# Shaping a minibinder against a nucleotidyltransferase domain

Our target is a nucleotidyltransferase domain-containing protein from Nitrospira sp. Its site is largely helical, with exposed hydrophobic side chains flanked by charged ones.

Target sequence: MKDEKLESAVTYLKQTVPGLLVVYRFGSEAQGTATPGSDIDLAVLAQNRLAPNTLVELQQRLATMLHRDVDLIDLRAISTVMQMQVLSTDDCLFSGDDRAREWFEMVVYASYARLNEERSGILDDVRTRGSVYAG

Starting minibinder: MSKKLKKLAELFADAVEKLEKAKSEKEAKKVVKKFFDEVKKAKVTASQFEMLKEGLLEIIKNIGNETGFKFFDDVYDFVEKID

In silico complex, binder last:
């Protein structure tokens, strides 16, 4: 859902987060499945990882601005699986550096592809050993 | 994220994996050549090309440092000259 409060929240993040590169929306709002009262899920990418106390303070201020519960995450501080979940909704609210954004997105997809390859290899090992019938 | 960028990410991941396993300059250069041939087929923008080239150079430097194989210095120089 686009509104002037969300634009103000993004502007606040631009002014407050050092080295902010990208702001994504994810979750039910980004997928169009939100219900009244649903949390607003926002993810930030900055040049450097943010301090946890900074995230808590930002989250509280955003919730006040939006009059809704806000879940704010730092993309550098979460797993590749969670990064893919954020990126899969493809809802970028702000990009201050398009090359940095494309690079980050590409690296996440590449990392995720390698993670799946390792899981596939583990499954192949199980099939090979477990399918040796006690024939 | 666009279908093109997802394809490029898959090509990049494959190239990185093969470079990590490379045991000679010849083998590593073959991986790099194939990667950039695929990038050309994808008709990337100049910005995307520079992004991929810079990214691969950093990866090659890291692999060389991790493996200790000095031939990665020559592979680095090879990639740097690709345009």
């Amino acid at each position: 859902m686009k509104d002037e409060k969300l634009e103000s929240a993004v502007t606040y993040l631009k002014q407050t987060v050092p080295g902010l590169l990208v702001v994504y929306r994810f979750g039910s709002e980004a997928q169009g499945t939100a219900t009244p009262g649903s949390d607003i899920d926002l993810a930030v990418l900055a040049q450097n990882r943010l301090a946890p106390n900074t995230l808590v303070e930002l989250q509280q201020r955003l919730a006040t601005m939006l009059h809704r519960d806000v879940d704010l995450i730092d993309l550098r501080a979460i797993s590749t699986v969670m990064q893919m979940q954020v990126l899969s909704t493809d809802d970028c609210l702000f990009s201050g550096d398009d090359r940095a954004r494309e690079w980050f997105e590409m690296v996440v997809y590449a990392s995720y592809a390698r993670l799946n390859e390792e899981r596939s290899g583990i499954l192949d090992d199980v099939r090979t050993r477990g399918s040796v019938y006690a024939g | 994220m666009s279908k093109k960028l997802k394809k490029l990410a898959e090509l990049f991941a494959d190239a990185v994996e093969k470079l990590e396993k490379a045991k000679s300059e010849k083998e590593a250069k073959k991986v790099v050549k194939k990667f950039f041939d695929e990038v050309k087929k994808a008709k990337v923008t100049a910005s995307q090309f520079e992004m991929l080239k810079e990214g691969l150079l950093e990866i090659i430097k890291n692999i060389g440092n991790e493996t200790g194989f000095k031939f990665f210095d020559d592979v680095y120089d090879f990639v740097e000259k690709i345009d």

Nothing here comes from an experiment; structures and binding outcomes are all computed. Each candidate modifies the baseline, the best design so far. Replacements are always in the 83-residue binder, and residues numbered 84 or higher belong to the target.

## p.Ala9Gly

Problem: Binder Ala9, in helix 1, rests against target Met106 and Tyr109. If we swap in glycine, does the binder hold on any differently?

Solution: Yes, it is predicted to hold better, and becomes the baseline. Gly9 only grazes Met106, Tyr109 and Ala110, while binder Leu5 gains Tyr109. Removing the methyl may let the helix settle closer.

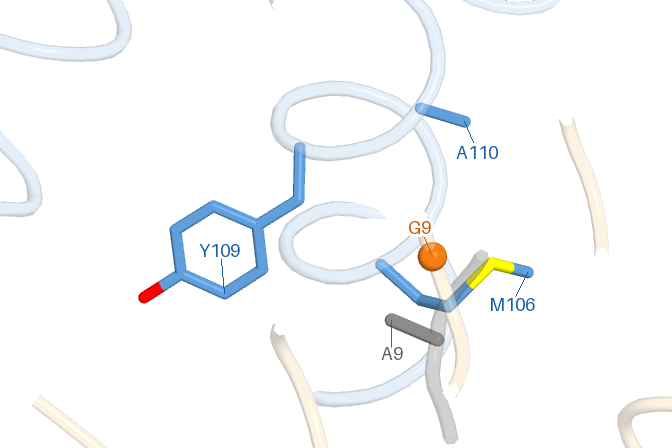
Here p.Ala9Gly appears with the old side chain gray, the new orange, and target Met106, Tyr109 and Ala110 blue. Dashes in these pictures mark polar contacts in a single prediction; the text follows the consensus of the predictions, so the two can differ.

## p.Val16Ile, p.Glu17Asp, p.Met51Leu

Problem: In helix 1, Val16 lacks steady contact and Glu17 sits near the like-charged target Glu117. In helix 3, Met51 touches Glu102, Trp103 and Met106. Does replacing all three weaken binding, as a colleague suspects?

Solution: No, predicted binding strengthens, and all three carry forward. Ile16 meets target Arg114, Asp17 forms a salt bridge with it, and Leu51 touches Arg99 and Trp103. Trading repulsion for attraction plausibly helps, though no replacement can claim the credit alone.

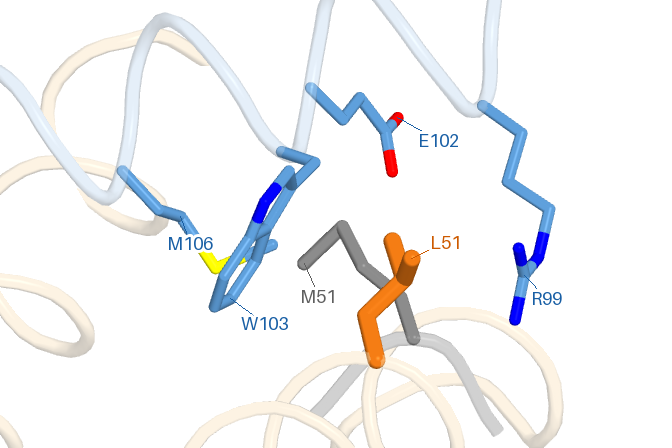
Replacement p.Met51Leu is shown with target Arg99, Glu102, Trp103 and Met106.

## p.Leu52Lys

Problem: Leu52, in helix 3, lies against target Met106. Should we expect lysine to leave binding intact, or change it?

Solution: Change it, much for the worse in the prediction. No reliable binding arrangement emerges, perhaps because burying a charge beside methionine is costly.

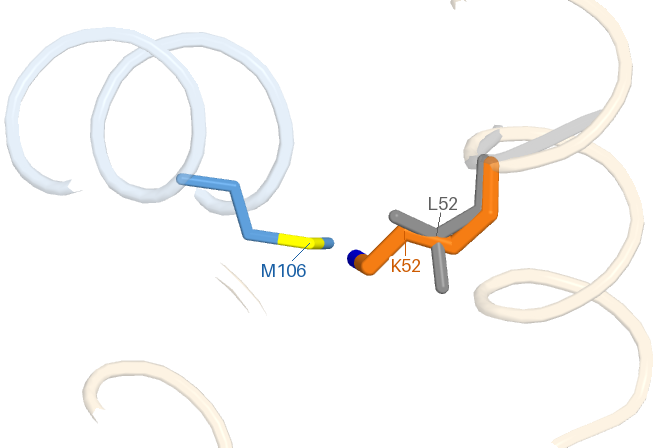
Replacement p.Leu52Lys is overlaid on the earlier pose beside target Met106.

## p.Glu20Gln

Problem: Glu20, in helix 1, forms a salt bridge with target Arg114. Is the glutamine candidate worse at binding than the baseline?

Solution: Yes, it is predicted to be worse. Gln20 hydrogen-bonds to Arg114 and touches Ile122, which apparently cannot make up for the lost charge pairing.

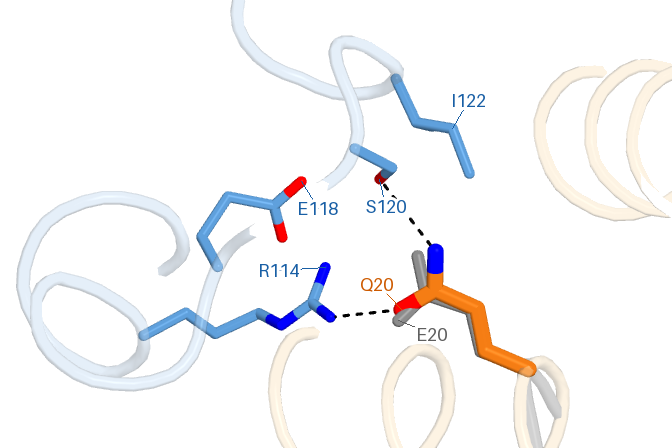
Replacement p.Glu20Gln appears with target Arg114, Ser120 and Ile122, the old binder overlaid on the new pose.

## p.Ala13Gly

Problem: Ala13, in helix 1, contacts target Ala110 and Arg114. What is your verdict on glycine: a help, a hindrance, or neither?

Solution: A predicted help, so it joins the baseline. Gly13 merely brushes those residues, while binder Leu51 gains Met106. The binder may seat itself differently in this particular background.

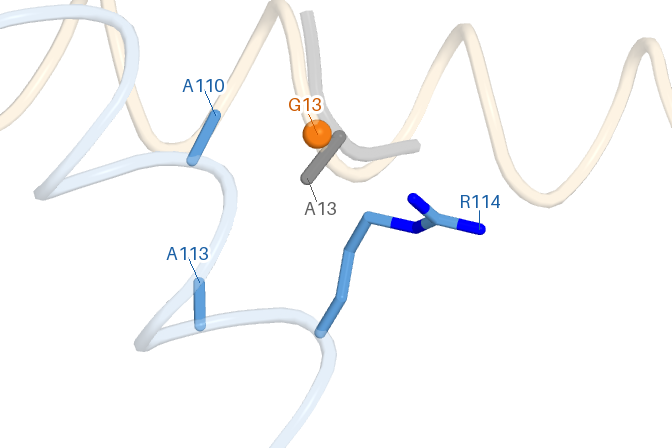
Replacement p.Ala13Gly faces target Ala110, Ala113 and Arg114.

## p.Leu5Phe, p.Leu51Ser

Problem: Leu5, in helix 1, touches target Glu102 and Met106; Leu51 touches Arg99, Trp103 and Met106. If built, would this candidate beat the baseline?

Solution: Probably not; it is predicted to fall far short, with no dependable pose. Phenylalanine may crowd the interface, or serine may leave hydrophobic surface uncovered; we cannot separate them.

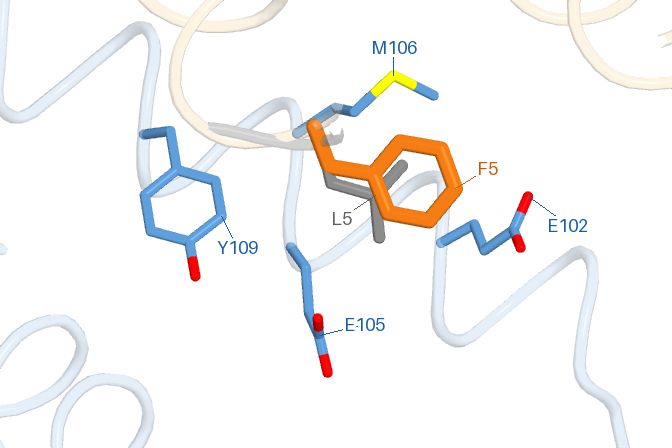
Replacement p.Leu5Phe is overlaid on the earlier pose near target Glu102, Glu105, Met106 and Tyr109.

## p.Val44Ala, p.Phe78Leu

Problem: Neither Val44, in a loop, nor Phe78, in helix 4, steadily touches the target. If we shrink both, does the hold change?

Solution: Yes, the modelled hold improves, and both carry forward. Neither new residue makes steady contact, so the contacts leave this gain unexplained.

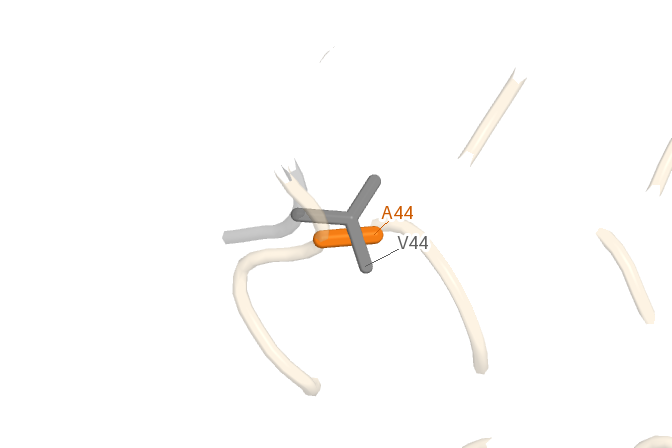
Replacement p.Val44Ala has no target residue nearby, with the old binder overlaid on the new pose.

## p.Gly13Ala

Problem: Gly13 only skims target Ala110 and Arg114. A colleague thinks restoring alanine weakens binding. Do you agree?

Solution: No, predicted binding is comparable, and Gly13 stays. Alanine rests on both residues again, so glycine's earlier advantage seems to depend on the surrounding sequence.

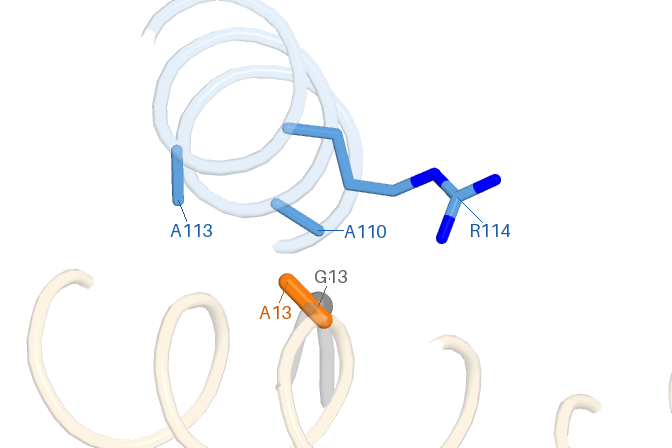
Replacement p.Gly13Ala is shown beside target Ala110, Ala113 and Arg114.

## p.Lys6Arg

Problem: Lys6, in helix 1, lies against target Tyr109. Should arginine preserve binding, or alter it?

Solution: It is predicted to preserve it, and the baseline keeps Lys6. Arg6 also contacts Tyr109, suggesting that either long, positive side chain suits the ring.

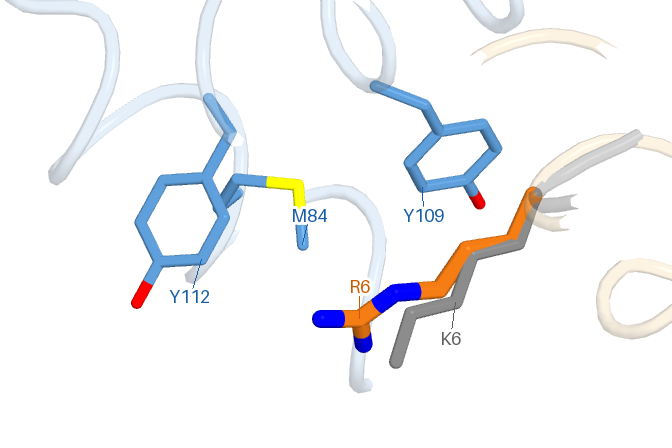
Replacement p.Lys6Arg appears with target Met84, Tyr109 and Tyr112.

## p.Met1Leu, p.Glu20Asp

Problem: Met1, in the terminal loop, has no steady contact; Glu20 pairs with target Arg114 and hydrogen-bonds to Ser120. Does this candidate bind worse than the baseline?

Solution: Yes, computed binding is worse. Leu1 gains contact and a backbone hydrogen bond with Asp90, but binder Leu5 loses Tyr109. Asp20 keeps Arg114 yet misses Ser120. Its shorter reach may matter, though either replacement could be responsible.

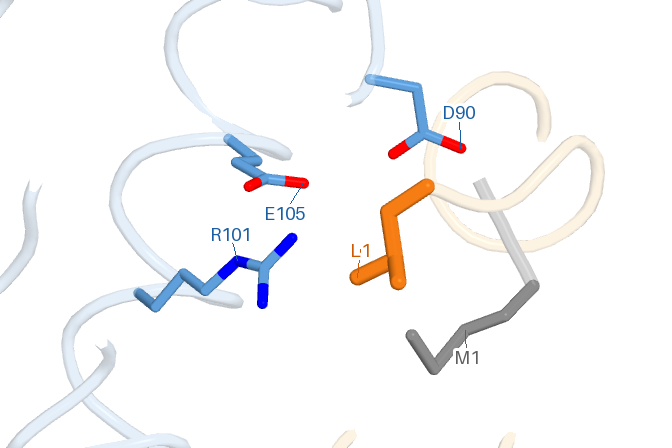
Replacement p.Met1Leu appears near target Asp90, Arg101 and Glu105, the old binder overlaid on the new pose.

## p.Leu8Trp

Problem: Leu8, in helix 1, nestles against target Met106. Is tryptophan a help, a hindrance, or neither?

Solution: A large predicted hindrance. Trp8 scarcely reaches Met106. Despite new contacts elsewhere, binder Gln48 loses its hydrogen bond to Glu102, and Leu51 loses Arg99 and Met106. The bulky ring probably shifts the fit.

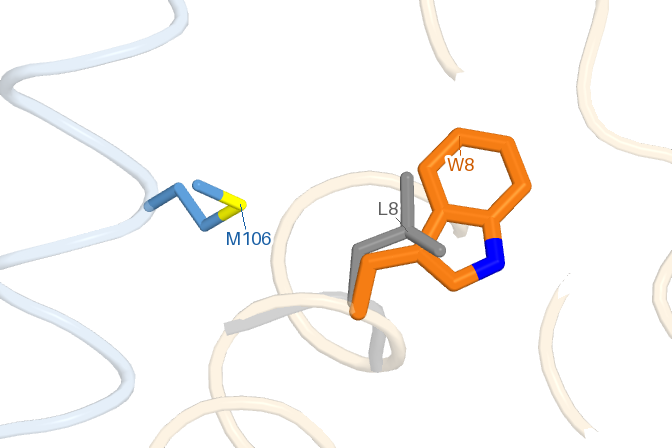
Replacement p.Leu8Trp is shown beside target Met106.

## p.Glu54Met

Problem: Glu54, in helix 3, forms a salt bridge with target Arg99. Would a methionine candidate, once built, beat the baseline?

Solution: Probably not; they are predicted to be even, and Glu54 stays. Met54 makes no steady contact, but binder Ser47 gains a hydrogen bond to Arg99, possibly compensating.

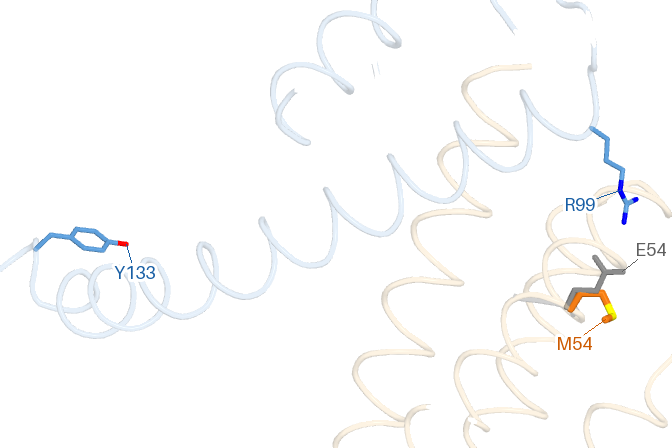
Replacement p.Glu54Met appears with target Arg99 and Tyr133.

## p.Ser47Ala, p.Leu51Tyr

Problem: In helix 3, Ser47 grazes target Arg99, while Leu51 covers Arg99, Trp103 and Met106. With both swapped, does the binder hold on differently?

Solution: Yes, its predicted hold weakens greatly. Ala47 still grazes Arg99, and Tyr51 keeps leucine's partners while hydrogen-bonding to Glu102, but binder Glu54 loses its salt bridge. That bridge appeared dispensable, so tyrosine's bulk is a plausible, unisolated cause.

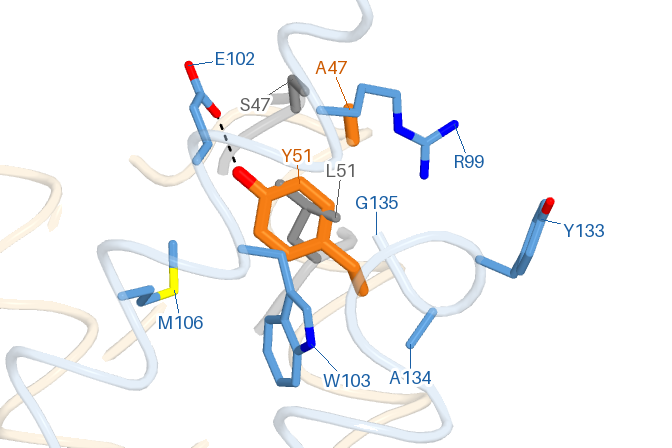
Replacements p.Leu51Tyr and p.Ser47Ala appear among target residues including Arg99, Glu102, Trp103 and Met106.

## p.Leu51Met

Problem: Leu51 contacts target Arg99, Trp103 and Met106. Is it true, as a colleague believes, that returning to methionine weakens binding?

Solution: No, modelled binding is comparable, and Leu51 stays. Met51 retains Arg99 and Trp103, suggesting that either medium-sized hydrophobic side chain fits.

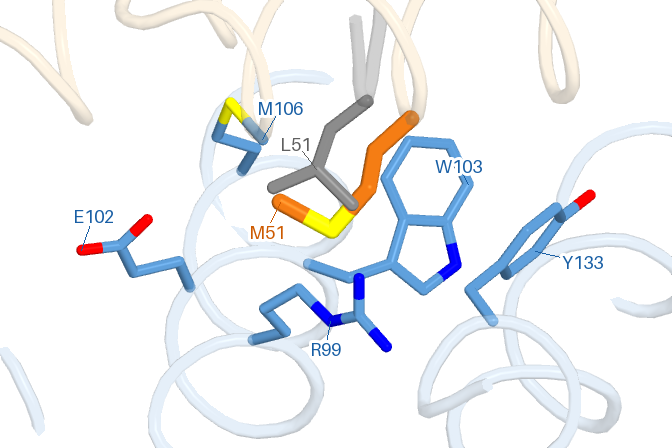
Replacement p.Leu51Met is shown with target Arg99, Glu102, Trp103, Met106 and Tyr133.

## p.Leu5Ile, p.Leu8Gln, p.Glu20Met

Problem: Leu5 touches target Glu102, Glu105, Met106 and Tyr109; Leu8 touches Met106; Glu20 engages Arg114 and Ser120. Should we expect binding to stay intact, or change?

Solution: Expect a large change for the worse. Ile5 keeps its partners, but Gln8 and Met20 make only glancing contacts, and binder Leu51 loses Met106. Poorer hydrophobic cover and the missing salt bridge may both contribute.

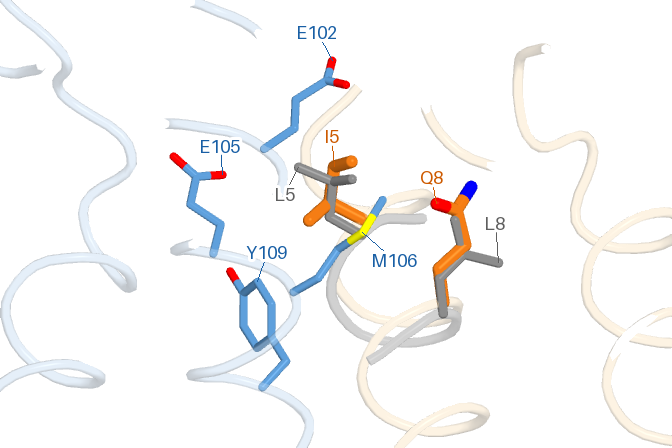
Replacements p.Leu5Ile and p.Leu8Gln face target Glu102, Glu105, Met106 and Tyr109.

## p.Ile16Asp, p.Glu54Val

Problem: Ile16 now leans on target Leu123, and Glu54 pairs with Arg99. Is this candidate a poorer binder than the baseline?

Solution: Yes, far poorer by prediction. Asp16 pairs with Arg114, but binder Asp17 loses that bridge and binder Asp14 approaches the negative Glu117. Val54 has no steady contact. Since methionine is tolerated at 54, exchanging hydrophobic contact for crowded charge at 16 seems the likelier cause, though unproven.

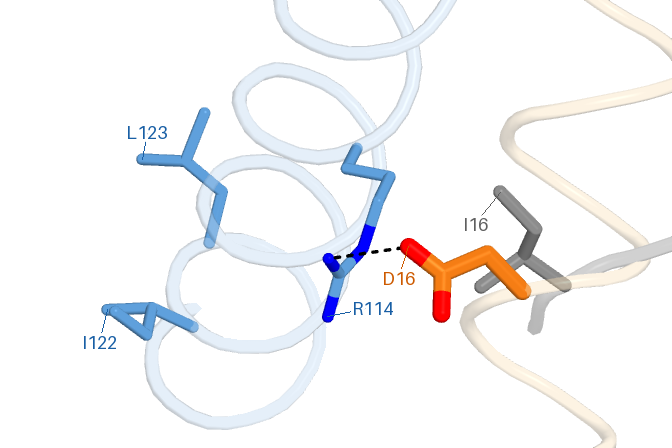
Replacement p.Ile16Asp appears with target Arg114, Ile122 and Leu123.

## What this target wants

The best design carries p.Ala9Gly, p.Ala13Gly, p.Val16Ile, p.Glu17Asp, p.Val44Ala, p.Met51Leu and p.Phe78Leu. It is predicted to bind far better than the start, with a confidently modelled interface.

Final sequence: MSKKLKKLGELFGDAIDKLEKAKSEKEAKKVVKKFFDEVKKAKATASQFELLKEGLLEIIKNIGNETGFKFFDDVYDLVEKID

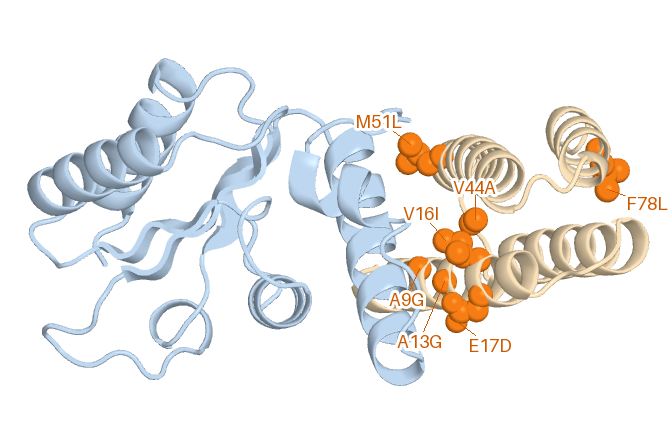
The whole complex shows the target pale blue, the binder pale orange, and side chains differing from the start as orange spheres.

The predictions favor medium-sized hydrophobic side chains at binder positions 5, 8, 51 and 52 around target Met106, with Phe12 against Trp103 and Ala110. They favor glycine at 9, and glycine or alanine at 13. Farther along, the preferred design places Ile16 on target Leu123, Ile59 and Asn62 on Ile122, and the acidic Asp17 and Glu20 beside Arg114, with Glu20 having the clearest individual support. Position 6 tolerates arginine, and 54 methionine.

The predictions argue against tryptophan at 8, lysine at 52 and losing the charge at 20. Less directly, because these come with other replacements, they discourage aromatic rings at 5 or 51 and polar side chains at 8, 16 or 51.